# Substitutions in a minibinder against a MerR family regulator

The target was a MerR family DNA-binding transcriptional regulator from unclassified Bacillota.

Target sequence: MRLHGPDEPVYTIGVAARLLGVNPQTLRQIEREGLLEPARTEANMRLYSQNDLMLLQRICFLVREEGVNLAGVKMILQIESKHGNTTIRYREVTQRVSRGARPDEGNGNS

Starting binder sequence: SENLEKFAASTKKYYKERIKILMEDSKERIEELKEAGKDEEAEEVKKRTKRKKKALIKKKKQIESNIKEEMERQEALAQQ

Predicted structure:
Amino acid sequence: MRLHGPDEPVYTIGVAARLLGVNPQTLRQIEREGLLEPARTEANMRLYSQNDLMLLQRICFLVREEGVNLAGVKMILQIESKHGNTTIRYREVTQRVSRGARPDEGNGNS
Amino acid sequence: SENLEKFAASTKKYYKERIKILMEDSKERIEELKEAGKDEEAEEVKKRTKRKKKALIKKKKQIESNIKEEMERQEALAQQ
Repeated sequence: MRLHGPDEPVYTIGVAARLLGVNPQTLRQIEREGLLEPARTEANMRLYSQNDLMLLQRICFLVREEGVNLAGVKMILQIESKHGNTTIRYREVTQRVSRGARPDEGNGNS
Repeated sequence: SENLEKFAASTKKYYKERIKILMEDSKERIEELKEAGKDEEAEEVKKRTKRKKKALIKKKKQIESNIKEEMERQEALAQQ
């Protein structure tokens, strides 16, 4: 019998928010944008796994520290999922996503 | 609890890896800029890298502190 695997949903939204140092509404927004879908109890309470928390840390880092919009975060996460690791270089992926997020190529900002 | 200890271990591993990637990317970029004769830009990359590393270390410590607080909260609830 497994006690708690890394994919087992165990953390409520309140606990997850406290652990990550974010407002619970931030976690709800991330779900609404399709970046992460937590499990639900029969009472419809969100439950996050350990892997969910690690993904949420990654999402928050990309938004806050790298200035990536949510569409760009989604693209980065899809690329990282395809490669099966988290060692994809931020600069290469962020630069590509920023160009894709701006309709005009090289609108003067990098 | 055991879950929080696992989360703490995963958090430490995550930030170690993020810092490693940051430093490797920075080294490559600095080398490129120096070869192009852009020493001032290479120095700016170096300064920005130090700030990002410091921010990653600070965030890691904040998460580790949050984990400790949650462990204490759960222990207190279990005693009621």

All structures and effects on binding described here were computed, and none was measured.

Trial 1. N66I was made in the starting design, which served as the reference, the best design so far. Binder Asn66 had hydrogen-bonded to the backbone of target Arg18 and Leu19 and rested against Leu19. Predicted affinity fell sharply. The variant could not be placed reliably on the target, plausibly because an isoleucine side chain cannot replace the hydrogen bonds of an amide.

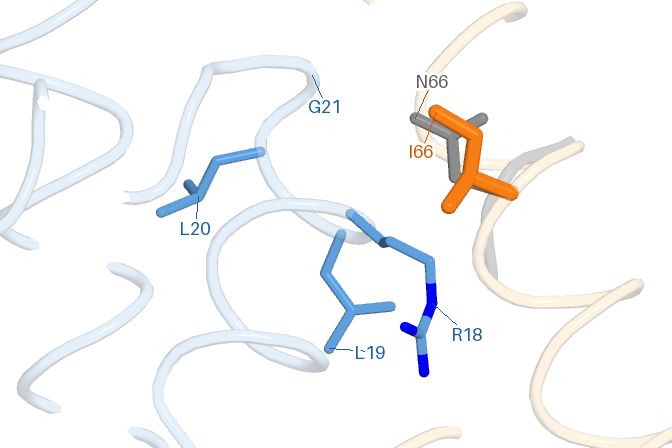
N66I is shown with the old side chain in gray, the new one in orange, and target Arg18, Leu19, Leu20 and Gly21 in blue. Dashes in these pictures mark polar contacts in a single prediction; the text goes by what most predictions agree on, which may be fewer bonds.

Trial 2. R29Y replaced an arginine in the binder's first helix that lay against target Arg91, bringing two positive charges together. The substitution was predicted to be harmless but offered no advantage, and the reference was kept. Tyr29 still touched Arg91, so relieving the repulsion there appeared to matter little.

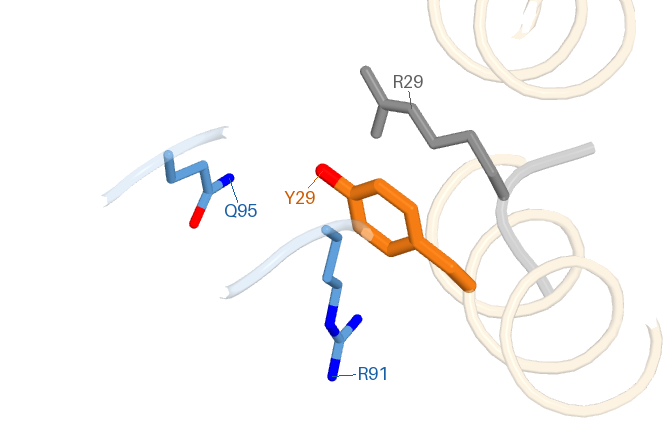
R29Y is shown with target Arg91 and Gln95.

Trial 3. E2D shortened an acidic side chain near the binder's N terminus that contacted target Leu3. Predicted affinity was essentially unchanged, and the substitution was not retained. Asp2 kept the charge and the Leu3 contact, while binder Asp25 stopped packing against target Arg89 at no evident cost.

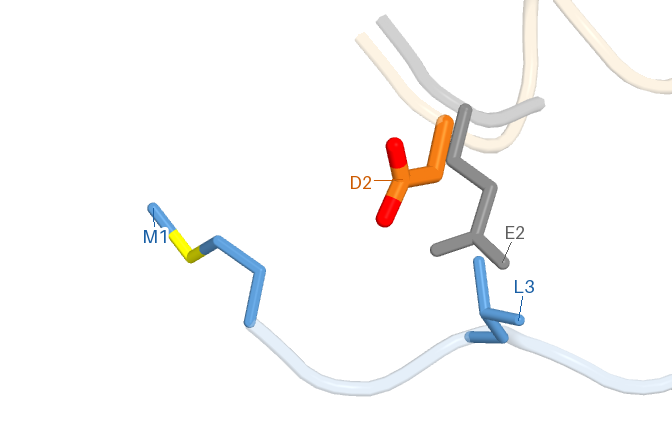
E2D is shown with target Met1 and Leu3.

Trial 4. I63Q put a polar amide in the second helix, where binder Ile63 had rested on target Leu20. The modelled interface deteriorated. Gln63 only grazed target Leu19, Leu20 and Gln57, and the binder shifted, exchanging several contacts along its first helix. Glutamine was probably a poorer partner than isoleucine for this leucine surface.

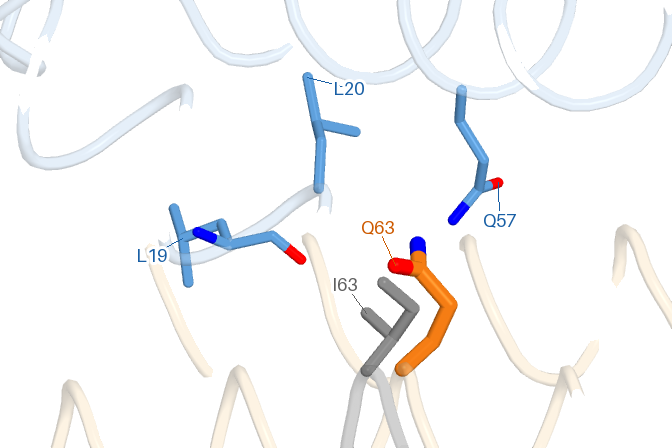
I63Q is shown with target Leu19, Leu20 and Gln57.

Trial 5. R73K kept the positive charge of binder Arg73, which had lain against target Arg18 despite their like charges. The variant was inferior by the score. Lys73 stayed near that charge without packing against the residue, and binder Asp25 and Glu28 lost contacts with target Arg89. Flat guanidinium groups can stack, so lysine may have kept the repulsion while giving up a compensating contact.

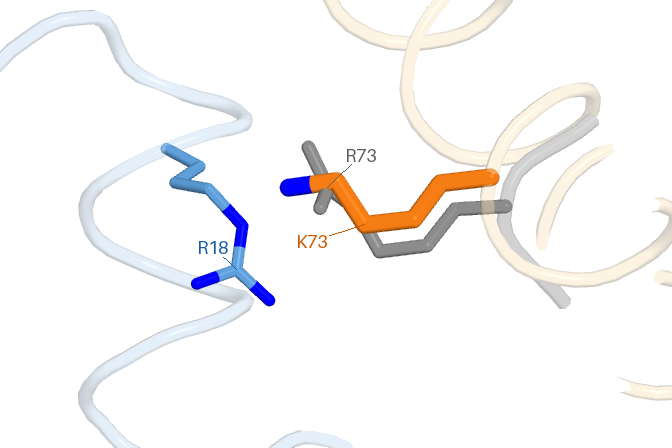
R73K is shown with target Arg18.

Trial 6. E70D removed one methylene group from binder Glu70, which had touched target Val15 and Leu19 and formed a salt bridge with target Arg18. Predicted affinity decreased greatly. Asp70 kept the salt bridge and the Leu19 contact but no longer reached Val15. Binder Ile63 moved from target Leu20 to Gln57, and binder Ile67 lost target Leu19. Side-chain length therefore seemed to support the surrounding nonpolar packing in a way that charge alone could not.

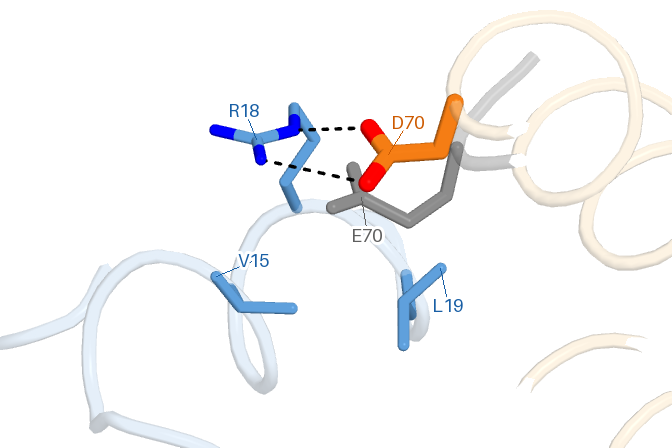
E70D is shown with target Val15, Arg18 and Leu19.

Trial 7. L4W and K52Y introduced two aromatic residues together. Binder Leu4 had contacted target Tyr11 and Leu19, and binder Lys52 had formed a salt bridge with target Glu66. The pair was predicted to be very harmful, and no dependable binding arrangement emerged. Crowding by tryptophan or loss of the salt bridge could have been responsible, but the two effects could not be separated.

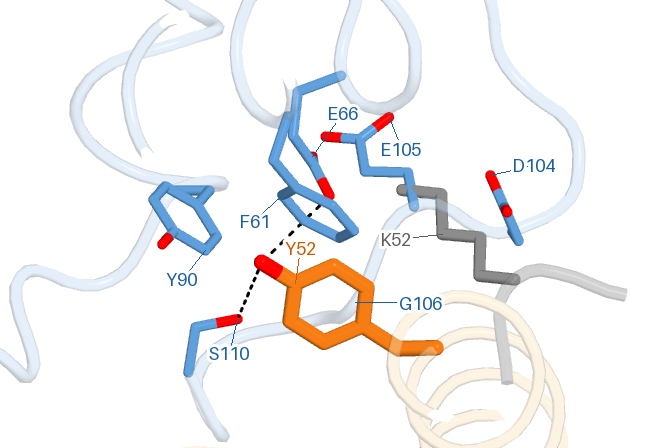
K52Y is shown with target residues including Phe61, Glu66 and Tyr90.

Trial 8. R73D reversed the charge of binder Arg73, the residue lying against target Arg18. Predicted affinity fell steeply. Although aspartate could in principle attract that arginine, the binder's position became uncertain. Together with R73K, this suggested that the reach and shape of arginine mattered more here than the sign of the charge.

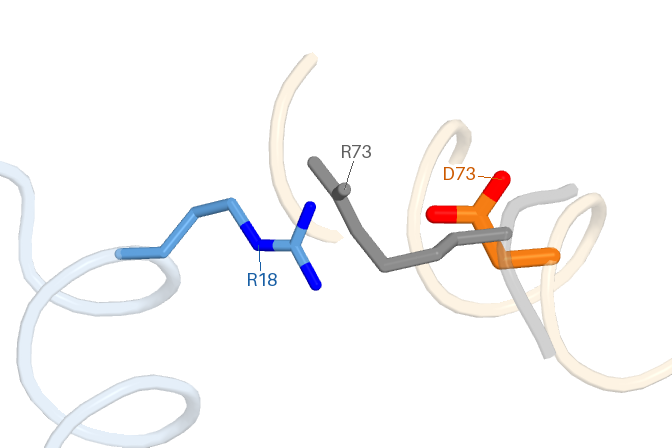
R73D is shown with target Arg18.

Trial 9. E70K reversed the charge of binder Glu70, which had paired with target Arg18 and contacted Val15 and Leu19. The variant was far inferior by the score and gave no trustworthy model of the complex. A likely contributor was the replacement of an attraction to target Arg18 with a repulsion.

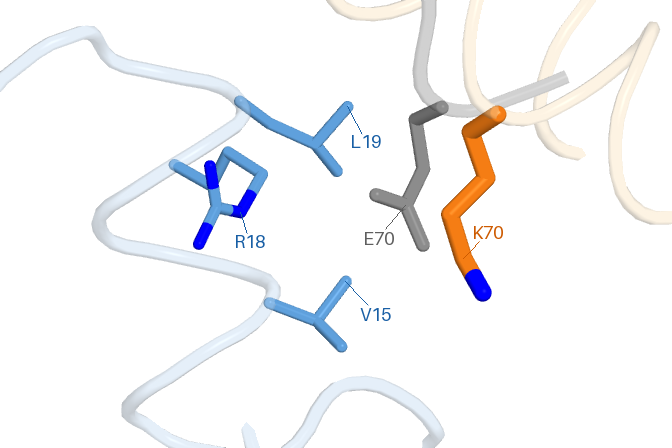
E70K is shown with target Val15, Arg18 and Leu19.

Trial 10. E70F placed an aromatic ring at the same position, where glutamate had met target Val15, Arg18 and Leu19. A large decrease in predicted affinity followed, again without a reliable placement. The three variants at position 70 suggested that the site favored the combination of length, flexibility and negative charge found in glutamate. The starting design remained the reference.

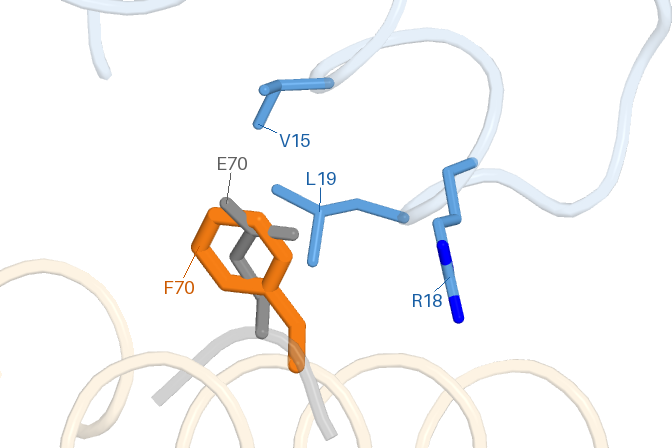
E70F is shown with target Val15, Arg18 and Leu19.

Trial 11. Y14M and K59R changed one residue in each helix. Binder Tyr14 had rested on target Met54 and Arg58, whereas binder Lys59 had only brushed target Leu20. The modelled interface improved, and the double variant became the reference. The binder shifted so that Met14 lay against target Gln57, Arg58 and Phe61. Arg59 contacted target Arg64 and Glu65, forming a salt bridge with the glutamate despite the neighboring positive charge. Binder Phe7 also gained contact with target Leu20 and a backbone hydrogen bond to Gln57, and binder Arg18 moved away from the like charge of target Arg58. The flexible methionine, the new salt bridge or the altered seating might each have helped, and neither substitution could be credited alone.

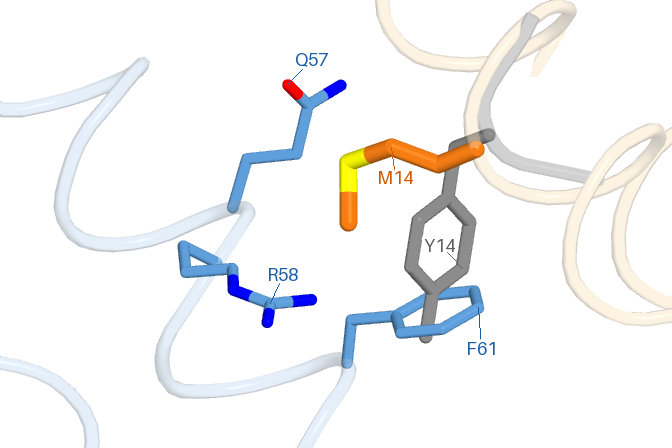
Y14M is shown with target Gln57, Arg58 and Phe61, with the previous binder superimposed on the new pose.

Trial 12. N3F replaced binder Asn3, which in the new reference hydrogen-bonded to the backbone of target His4, touched target Gln50 and made a backbone hydrogen bond to it. Predicted affinity rose, and the substitution was carried forward into the reference. Phe3 settled against target Tyr11, Gln50, Leu53 and Met54. Covering this largely nonpolar patch with a ring apparently outweighed the loss of the hydrogen bonds and of the contacts from binder Leu4 to target Tyr11 and binder Glu70 to target Val15.

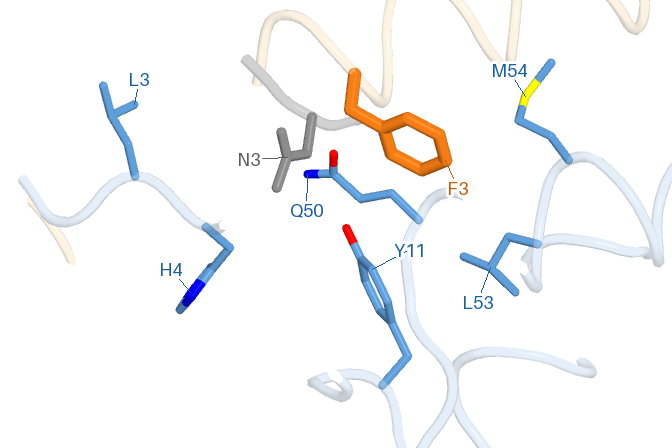
N3F is shown with target Leu3, His4, Tyr11, Gln50, Leu53 and Met54.

Trial 13. F3H substituted a smaller, more polar ring for binder Phe3, which had covered target Tyr11, Gln50, Leu53 and Met54. The change was predicted to be harmful. The binder shifted, and His3 behaved much like the earlier asparagine, hydrogen-bonding with target His4 and Gln50 while leaving Tyr11, Leu53 and Met54. The patch seemed to need a hydrophobic side chain, since aromatic character alone did not suffice.

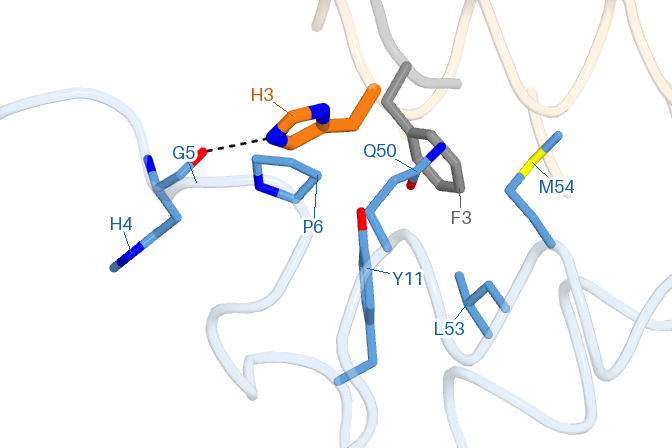
F3H is shown with target residues including His4, Tyr11, Gln50, Leu53 and Met54.

Trial 14. I67M exchanged binder Ile67, a branched residue in contact with target Leu19, for a longer, unbranched one. Predicted affinity decreased. Met67 made only marginal contact with target Leu19 and Gln57, suggesting that the compact shape of isoleucine mattered in addition to its hydrophobicity.

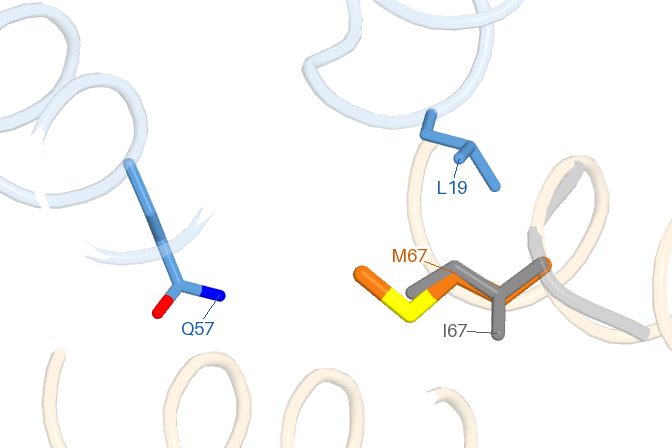
I67M is shown with target Leu19 and Gln57.

Trial 15. L22S put a small polar residue in place of binder Leu22, which had no persistent contact with the target. The variant was about level with the reference by the score and was not adopted. Ser22 likewise made no lasting contact, which probably explained the tolerance. Elsewhere, binder Glu70 regained target Val15 while binder Ile63 lost target Leu20.

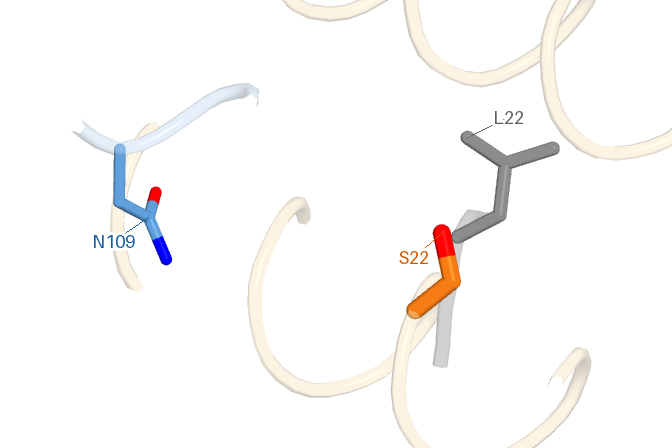
L22S is shown with target Asn109.

Trial 16. I21R introduced a long, positive side chain at binder Ile21, which had made only glancing contact with target Arg91. Predicted affinity increased, and this variant became the reference. Arg21 formed a salt bridge with target Glu66, with no other contacts changing. The gain most likely came from giving a nearly idle position the reach and charge to pair with that acidic residue.

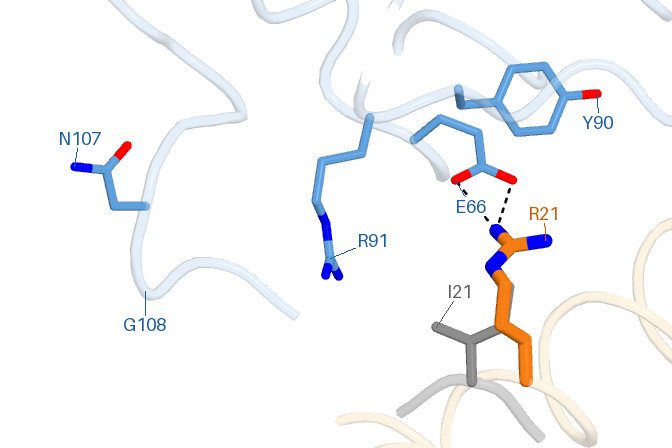
I21R is shown with target residues including Glu66, Tyr90 and Arg91.

Trial 17. F3E placed a negative charge where binder Phe3 had lain against target Tyr11, Gln50, Leu53 and Met54. The modelled interface deteriorated. Glu3 touched only Gln50, to which it also made a backbone hydrogen bond. Like asparagine and histidine, glutamate did not engage the nonpolar residues, which was the probable cost.

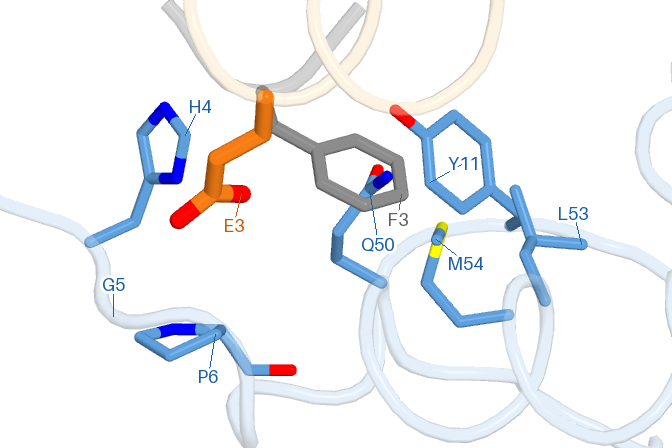
F3E is shown with target residues including His4, Tyr11, Gln50, Leu53 and Met54.

Trial 18. F3E and R21K were made together in the reference, where binder Phe3 covered the patch around target Leu53 and binder Arg21 paired with target Glu66. Predicted affinity fell by a large margin. Glu3 again contacted only target Gln50, and Lys21 held no stable contact. Because the decline exceeded that of F3E alone, the lost salt bridge probably added to it. Lysine is shorter than arginine and offers fewer hydrogen-bond donors, which may be why the same charge was not enough.

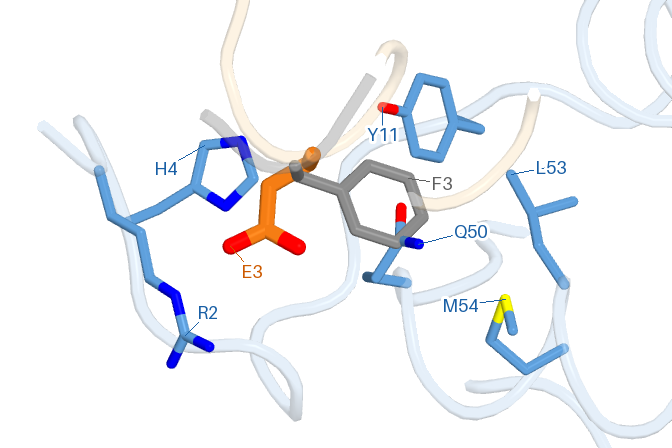
F3E is shown with target Arg2, His4, Tyr11, Gln50, Leu53 and Met54.

Trial 19. T11Y and L56N altered binder Thr11, which had hydrogen-bonded to target Gln57, and binder Leu56, which had leaned on target Glu65. The double variant was inferior by the score. The new tyrosine lay against Gln57 and hydrogen-bonded instead to the backbone of target Leu20, while Asn56 scarcely reached Glu65. Either the lost Gln57 hydrogen bond or the reduced packing could have contributed, as neither substitution was tested alone.

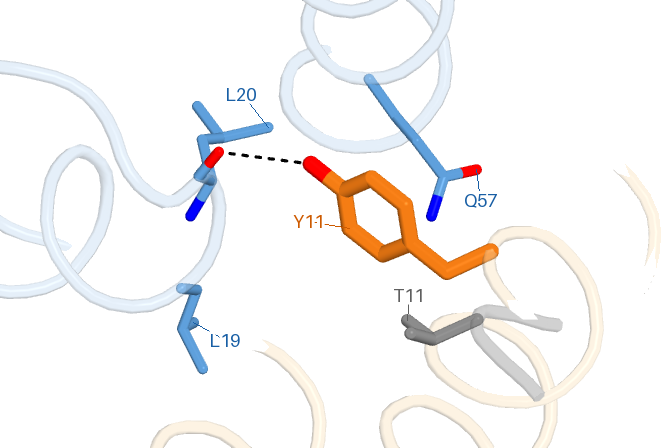
T11Y is shown with target Leu19, Leu20 and Gln57.

The best design overall was the reference established in trial 16. It carried N3F, Y14M, I21R and K59R, was far superior to the starting design by the score, and had a confidently modelled interface.

Final binder sequence: SEFLEKFAASTKKMYKERIKRLMEDSKERIEELKEAGKDEEAEEVKKRTKRKKKALIKRKKQIESNIKEEMERQEALAQQ

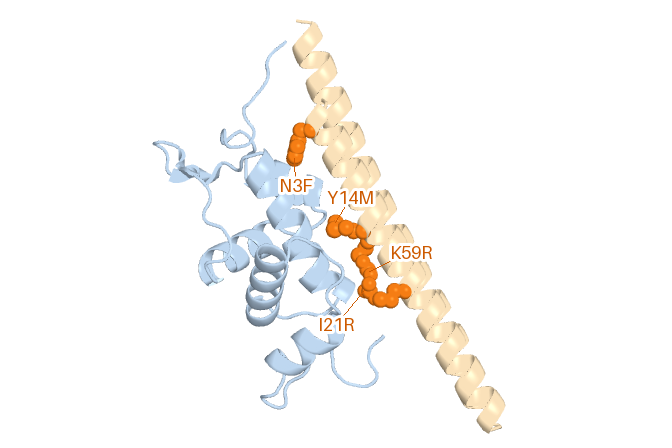
The final complex is shown with the target in pale blue, the binder in pale orange, and the side chains that differ from the start as orange spheres.

Taken together, the predictions favored a binder that covered the target's nonpolar surface with closely fitting hydrophobic side chains. On the first helix, Phe3 covered target Tyr11, Leu53 and Met54, Leu4 touched target Leu19, Phe7 spanned target Leu19, Leu20, Leu53 and Met54, and Met14 reached target Phe61. On the second, compact isoleucines at positions 63 and 67 met target Leu20 and Leu19, respectively.

Around this core, the predictions favored polar residues of suitable reach. Binder Ser10 and Thr11 hydrogen-bonded to target Gln57, and binder Asn66 to the backbone of target Arg18. Binder Arg18, Arg21 and Arg59 formed salt bridges with the target's acidic pair, Glu65 and Glu66, while binder Tyr15 contacted target Phe61 and Glu65. Glutamate at position 70 and arginine at 73 outperformed every replacement tried in the starting design, although in the final model Glu70 kept only its packing against target Val15 and Leu19, and Arg73 had no steady contact.

The predictions disfavored polar residues at binder positions 3 and 63 and the loss of the amide at 66. They also disfavored several seemingly conservative exchanges: aspartate at 70, methionine at 67, and lysine at 73 and probably at 21. At these positions, matching charge or hydrophobicity appeared insufficient without matching length and shape.